Researcher: The starting design is a 78-residue minibinder against the cell growth regulatory protein cgr11 from Reduviidae.

Target: MKTFEFGSTNLYLILFRNVKNTKSLLDIILSSKSESEYALIRVKYICDPFQIAIAGGKSLLAKQNSRMVTKNVYTELLFNLSTTKNITKSLKTFGVEKDDTDLILAHFGNEISLKKVVALIDGEQVEWTELSQINNLDEINRCYNINKQEMSVTNLLDSVVTRIAIKNLD

Starting design: MSQRERMEEIARKMAKLSDEKLEEIIEEALKLADKAIVKTFVEEGKKAGVKLSVIVAATKRVFADNEELVETAERLVS

This is the structural model for those sequences.
């Protein structure tokens, strides 16, 4: 588990494998509308939990300043992970599919609210060191438009963080 | 010059700055932004192995919709 302290709230990131109830978890999100209590992030495009933390902190700032472009802080997080301004495409890219068995739980709250959310997941909580076994470096590079020349002179996380940060400046 | 072009130039200049100068820029950012989010980006970015110049540039860009913050960043990297 990784925890990021954002003042009045924490962001909790948990890597899960062998999840058996992804469809049910998505159904809860859809039934909650704008009151969703978590996001489920597709692992394929994630190189480090800090990548999600940048998008998450950006989402909290948008909420605090009444500048969100999506319905809630979790859809905003998925949008802010993306390099596109297309909301639907962003949610399809970074949100899990119904049959996905590996996923990242994202929750804004405290330890009490986190326990309630974790109890919904029928799967294995694993160490973040397992991320490299289930992500895809080629898909990350393609998703963030990182070419071979850039890869030779920068580390991947630096490149990804930069792209997330500059998205809304055009 | 567009906002994107301004922030790209700031990032290029930050990549050339010493760690000491980058810490000064962090202190100025704390005056203009939510201290908890800035502090967490800096601390956790360092733990993740992100270059300090990238962390500082990303923090400033997250607040870039504020023209005052952009002007302050331009001044600090001059």
């Amino acid at each position: 588990m990784k925890t990021f302290e954002f003042g009045s709230t924490n962001l909790y990131l948990i890597l899960f494998r062998n999840v058996k109830n992804t469809k049910s978890l998505l159904d809860i999100i859809l039934s909650s509308k704008s009151e969703s209590e978590y996001a489920l992030i597709r692992v394929k495009y994630i190189c480090d939990p800090f990548q999600i933390a940048i998008a998450g902190g950006k989402s909290l700032l948008a909420k605090q300043n009444s500048r969100m472009v999506t319905k809630n802080v979790y859809t905003e997080l998925l949008f802010n992970l993306s390099t596109t301004k297309n909301i639907t495409k962003s949610l399809k890219t970074f949100g899990v599919e119904k049959d996905d068995t590996d996923l990242i739980l994202a929750h804004f709250g405290n330890e009490i609210s986190l326990k309630k959310v974790v109890a919904l997941i029928d799967g294995e909580q694993v160490e973040w060191t397992e991320l490299s076994q289930i992500n895809n470096l080629d898909e990350i590079n393609r998703c963030y438009n990182i070419n071979k020349q850039e890869m030779s002179v920068t580390n991947l996380l630096d490149s990804v963080v930069t792209r997330i940060a500059i998205k809304n400046l055009d | 010059m567009s906002q994107r072009e301004r922030m790209e130039e700031i990032a290029r200049k930050m990549a050339k700055l010493s760690d000491e100068k980058l810490e000064e820029i962090i202190e100025e950012a704390l005056k203009l932004a939510d201290k908890a989010i800035v502090k967490t980006f800096v601390e956790e970015g360092k733990k993740a192995g992100v270059k300090l110049s990238v962390i500082v540039a990303a923090t400033k860009r997250v607040f870039a919709d504020n023209e005052e913050l952009v002007e302050t960043a331009e001044r600090l990297v001059s």

How does it sit?

Modeller: All structures and binding changes here are computed predictions, not lab measurements. On the binder's third helix, Ala36, Ile37, Thr40 and Phe41 gather around target Phe6, and Thr40 hydrogen-bonds to the backbone of target Glu5. Binder Glu44, Ala48 and Val50 cover target Phe50, while binder Lys51 and Val54 meet target Asp158. Binder Arg4 and Met7, on the first helix, join Arg61, on the fourth, against target Leu169.

Researcher: Should K51H with R61F go into the affinity-maturation round?

Modeller: Yes; the pair is predicted to boost binding and becomes the current lead. In the binder's loop, His51 keeps the backbone hydrogen bond to target Asp158 and adds one from its side chain. Where arginine lay against target Leu169, Phe61 also reaches target Ala165 and Ile166. An aromatic ring suits that nonpolar patch, though this variant cannot separate the replacements.

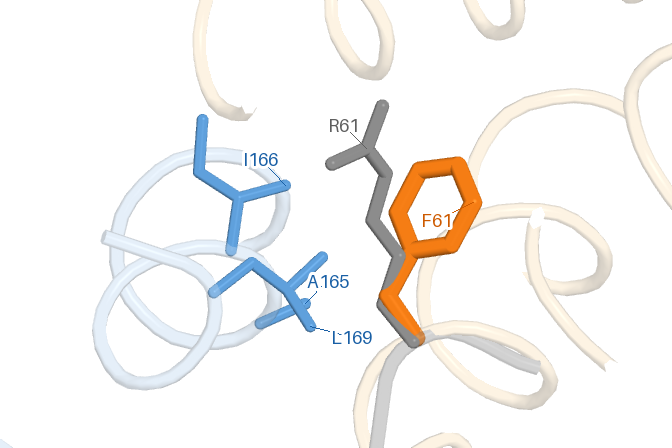
R61F beside target Ala165, Ile166 and Leu169, with the old side chain gray, the new one orange and target residues blue. Throughout, dashed lines are the polar contacts of just the one model drawn; the text follows the consensus of the predictions, so the two can differ.

Researcher: Give a verdict on F41H: tighter, looser, or same binding?

Modeller: Looser, by prediction, so Phe41 stays. Histidine still meets target Phe6, Ile54 and Gly57, and adds a hydrogen bond to the backbone of target Ala53. Perhaps that bond does not repay the cost of stripping water from a polar ring pressed against nonpolar neighbours.

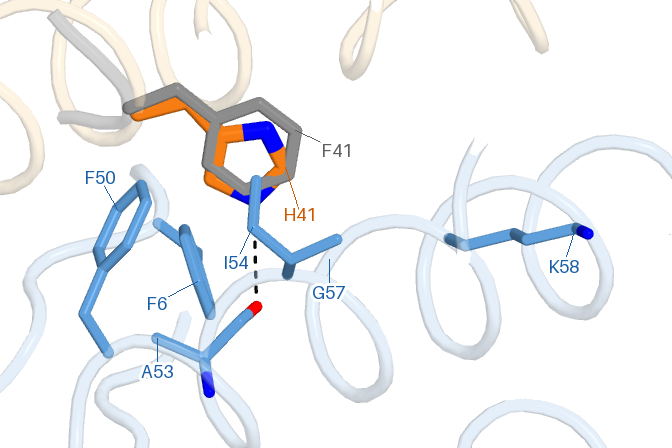
F41H among target Phe6, Ala53, Ile54 and Gly57.

Researcher: Would you expect F41M with V54I to help this binder engage the target?

Modeller: No, I expect it to hinder engagement, and neither is kept. Binder Met41 retains target Ile54 and Gly57 but loses target Phe6, as does binder Ala36. On the binder's fourth helix, Ile54 touches target Asp158 and Val161 just as valine did. Reduced cover of Phe6 may matter, but so may the bulkier isoleucine.

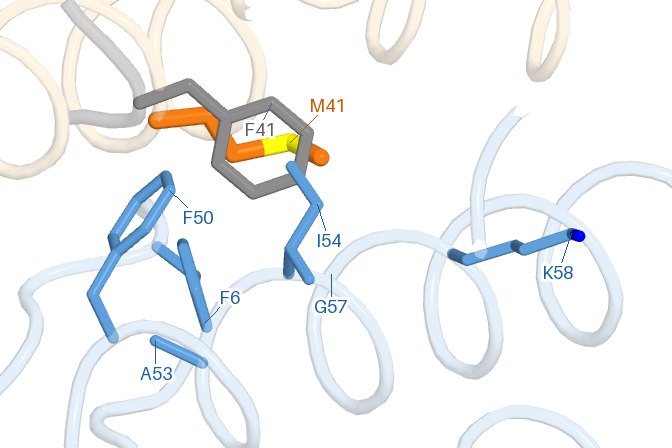
F41M with target Phe6, Ile54 and Gly57.

Researcher: Would the variant with K47E and V62I outcompete the current lead?

Modeller: Yes, by a wide predicted margin, and it takes over as the current lead. Binder Ile62, on the fourth helix, keeps valine's contacts with target Lys58 and Ala165 and extends to target Ile54. Elsewhere, binder Glu8 comes to rest on target Ile166. Isoleucine's extra carbon plausibly fills a nonpolar gap. Binder position 47, on the third helix, has no lasting contact before or after, but its charge reversal could contribute.

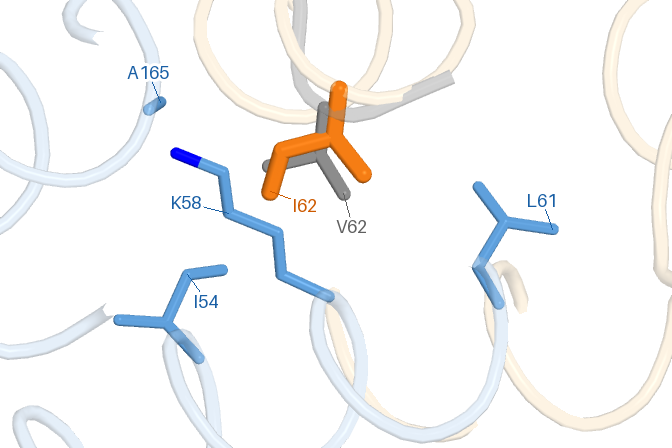
V62I with target Ile54, Lys58, Leu61 and Ala165.

Researcher: Does H51K with D65E strengthen how the binder holds onto the target?

Modeller: No, modelled binding gets weaker, and the current lead stands. Binder Lys51 gives up the side-chain hydrogen bond to target Asp158. Binder Glu65, in a loop, keeps aspartate's salt bridge to target Arg67, lies against that residue and gains a hydrogen bond to target Asn65. These mixed changes do not reveal which replacement costs more.

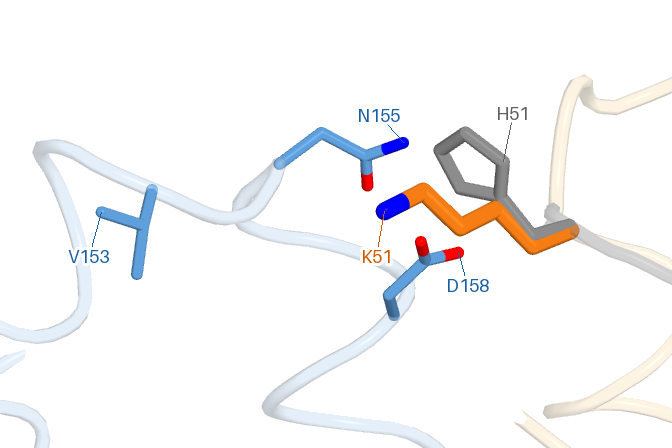
H51K near target Val153, Asn155 and Asp158.

Researcher: Should G49Y with V50T go forward for affinity maturation?

Modeller: No; it is predicted to undermine binding severely. In the current lead's loop, Gly49 only grazes target Asn155 and Asp158, while Val50 nestles against target Phe50 and Leu157. The variant cannot be placed reliably, so its contacts are unknown. The loop may need glycine's backbone freedom, valine's nonpolar surface, or both.

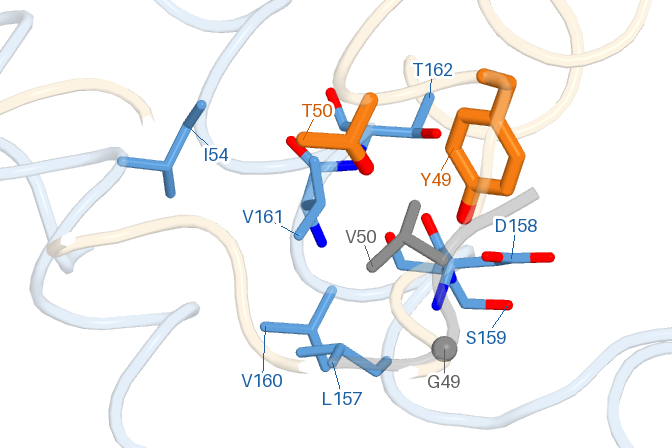
G49Y and V50T, with the variant laid onto the earlier design's pose, near target Ile54, Leu157, Asp158 and Val161.

Researcher: Tighter, looser, or the same for V54T?

Modeller: Looser in the prediction, so valine stays. Binder Val54 touches target Asp158 in the current lead, and threonine touches target Val161 as well. The shapes are similar and no contact is lost, so I infer that a partly buried hydroxyl is less welcome here than a methyl group.

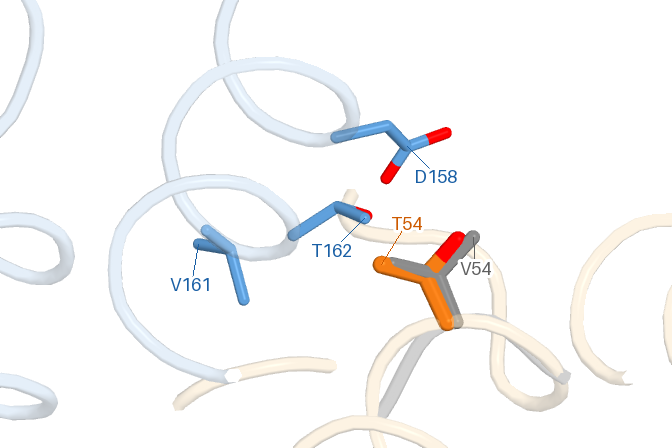
V54T beside target Asp158, Val161 and Thr162.

Researcher: Would you expect E44A with H51F to help engagement?

Modeller: No, I expect it to hinder engagement greatly, and both are dropped. Binder Ala44 still touches target Phe4 and Phe50, though with less side chain to offer. Binder Phe51 keeps the backbone hydrogen bond to target Asp158 but cannot make histidine's side-chain bond, and binder Glu8 leaves target Ile166. Either replacement could be responsible.

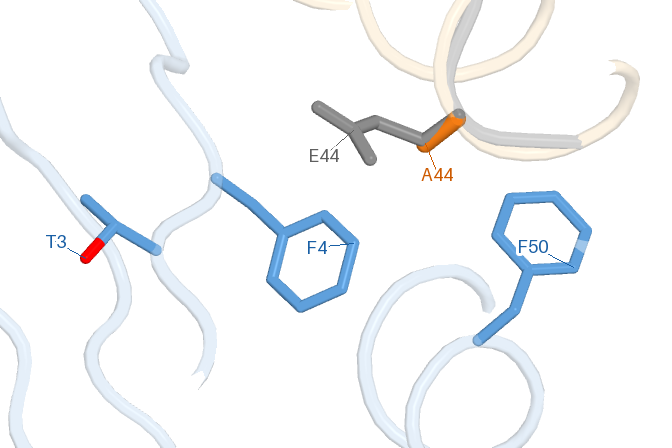
E44A with target Thr3, Phe4 and Phe50.

Researcher: Would the variant with Q3R and D65E outcompete the current lead?

Modeller: No, it is predicted to lose heavily and is set aside. On the binder's first helix, Gln3 brushes target Leu169, whereas Arg3 finds no stable partner. Binder Glu65 trades the salt bridge with target Arg67 for a hydrogen bond to target Asn168. Binder Arg4 also loses a salt bridge to target Asp170, and binder Glu8 slips off target Ile166, suggesting a wider disturbance.

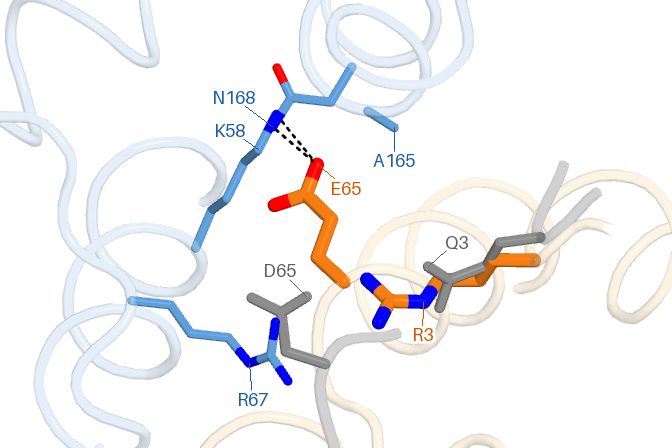
D65E and Q3R, with the old binder laid onto the new pose, and target Lys58, Arg67, Ala165 and Asn168.

Researcher: Does F61V strengthen the binder's hold?

Modeller: No, computed binding gets much weaker, so Phe61 stays. Valine keeps target Leu169 but loses target Ala165 and Ile166, and binder Glu8 loses Ile166 too. This lone replacement suggests that the patch needs a large nonpolar side chain to span it, and that a short one is not enough.

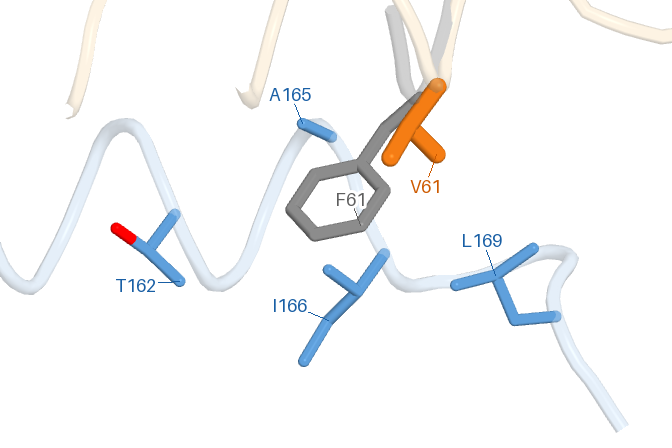
F61V against target Thr162, Ala165, Ile166 and Leu169.

Researcher: Does E8Y belong in the affinity-maturation round?

Modeller: No; it seems to undermine predicted binding. Glu8, on the binder's first helix, leans on target Ile166, while tyrosine makes no persistent contact, and binder Arg4 also loses its touch on Ile166. Possibly the rigid ring cannot settle where glutamate's flexible chain does.

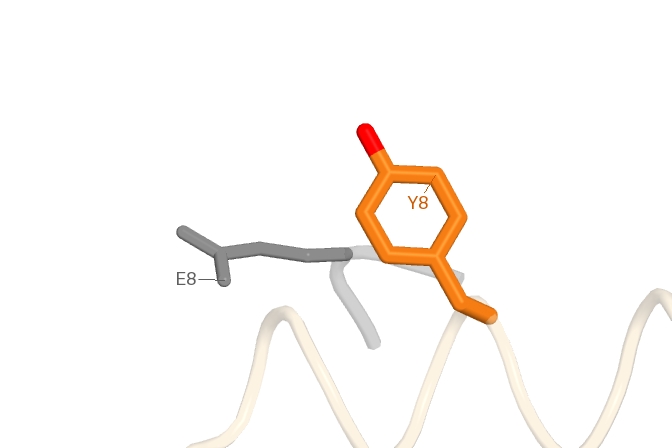
E8Y, with the old binder laid onto the new pose and no target residue close enough to draw.

Researcher: What is the verdict on H51K alone: tighter, looser, or the same?

Modeller: Tighter, as modelled, and this becomes the current lead. Binder Lys51 keeps the backbone hydrogen bond to target Asp158 but loses the side-chain one, and binder Ile37 loses target Leu61, so the contacts do not explain the gain. Lysine's positive charge near the aspartate might. The result points to D65E as the liability in their earlier pairing, and suggests that R61F drove the first gain.

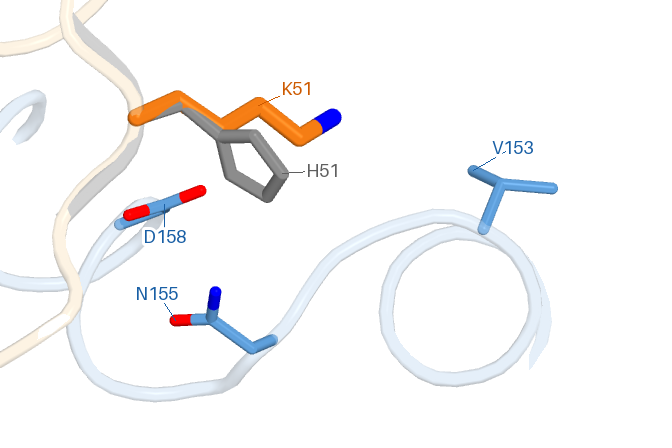
H51K with target Val153, Asn155 and Asp158.

Researcher: Would you expect K60V to help the binder engage?

Modeller: Yes, it is expected to help, and it joins the current lead. Neither lysine nor valine at this fourth-helix position holds a contact with the target, so the contacts offer no explanation. An indirect effect on neighbouring binder Phe61 is only a guess.

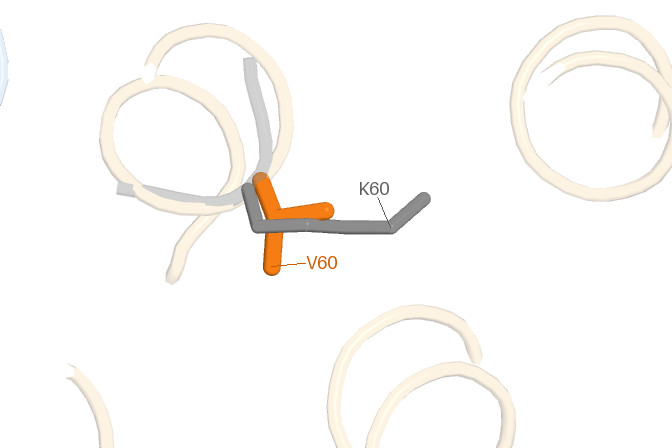
K60V, with no target residue near enough to draw.

Researcher: Would the A11G variant outcompete the current lead?

Modeller: Plausibly not; they look evenly matched in the prediction, and Ala11 stays. This position on the binder's first helix has no sustained target contact with either residue. Glycine tends to destabilize helices, but no cost shows here.

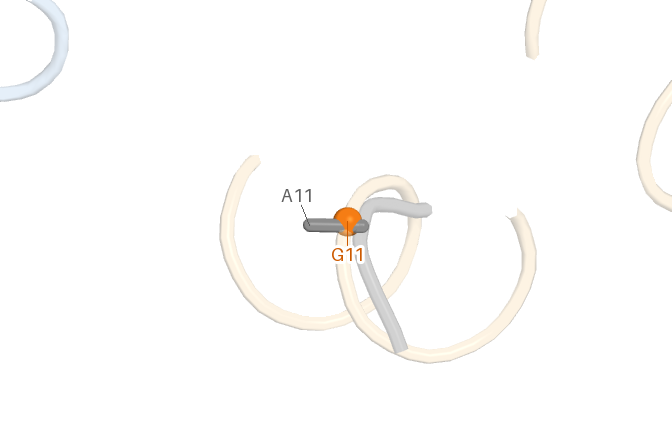
A11G, with no target residue within drawing range.

Researcher: Does F41T with E44R strengthen the hold?

Modeller: No, predicted binding stays roughly where it was, and neither is adopted. Binder Thr41 only skims target Phe50 and Ile54, giving up the ring's packing. Binder Arg44 keeps target Phe4 and Phe50 and adds a hydrogen bond to the backbone of target Thr3, despite nearing the positive target Lys2. Binder Arg4 and Ala64 gain contacts with target Leu169, while binder Ile62 loses target Ile54 and Ala165. Gains may offset losses, so Phe41 appears replaceable in this combination.

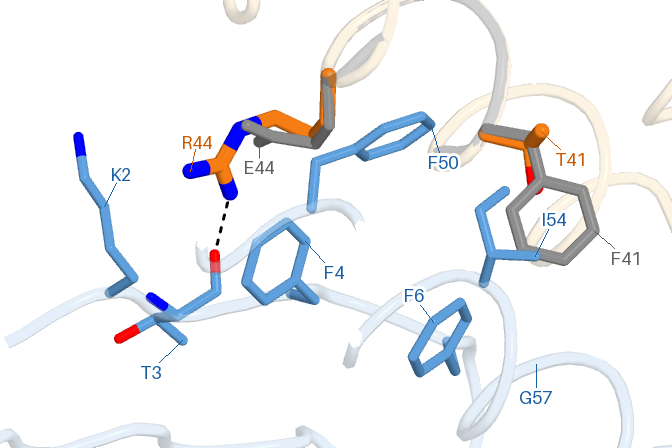
E44R and F41T with target Lys2, Thr3, Phe4, Phe6, Phe50 and Ile54.

Researcher: Which design is best overall?

Modeller: The one carrying K47E, K60V, R61F and V62I, with position 51 back to lysine. It is predicted to bind far better than the start, with a confidently modelled interface.

Final design: MSQRERMEEIARKMAKLSDEKLEEIIEEALKLADKAIVKTFVEEGKEAGVKLSVIVAATVFIFADNEELVETAERLVS

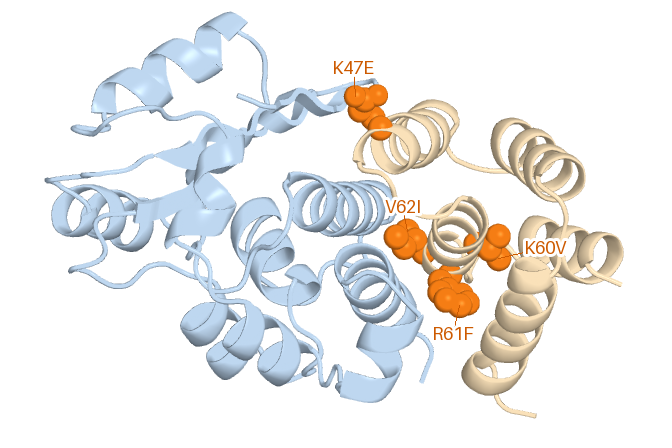
The whole final complex, with the target pale blue, the binder pale orange and side chains that differ from the start as orange spheres.

Researcher: What does this target want from a binder?

Modeller: The predictions favor a large nonpolar side chain at binder position 61, with phenylalanine spanning target Ala165, Ile166 and Leu169. They also favor binder Ile62 reaching target Ile54, though its gain is shared with K47E. Binder Thr40, Phe41, Glu44 and Val50 cover the target's Phe4, Phe6 and Phe50. Near target Asp158, lysine is preferred to histidine at binder position 51, and valine to threonine at 54. Glu8 is worth keeping against target Ile166, Asp65 opposite target Arg67, and Val60 despite its lack of contact.

They disfavor valine at binder position 61, histidine at 41, tyrosine at 8, probably glutamate at 65, and G49Y combined with V50T. An added hydrogen bond is no reason by itself to keep a replacement, since several variants gain one and are still predicted to bind less well.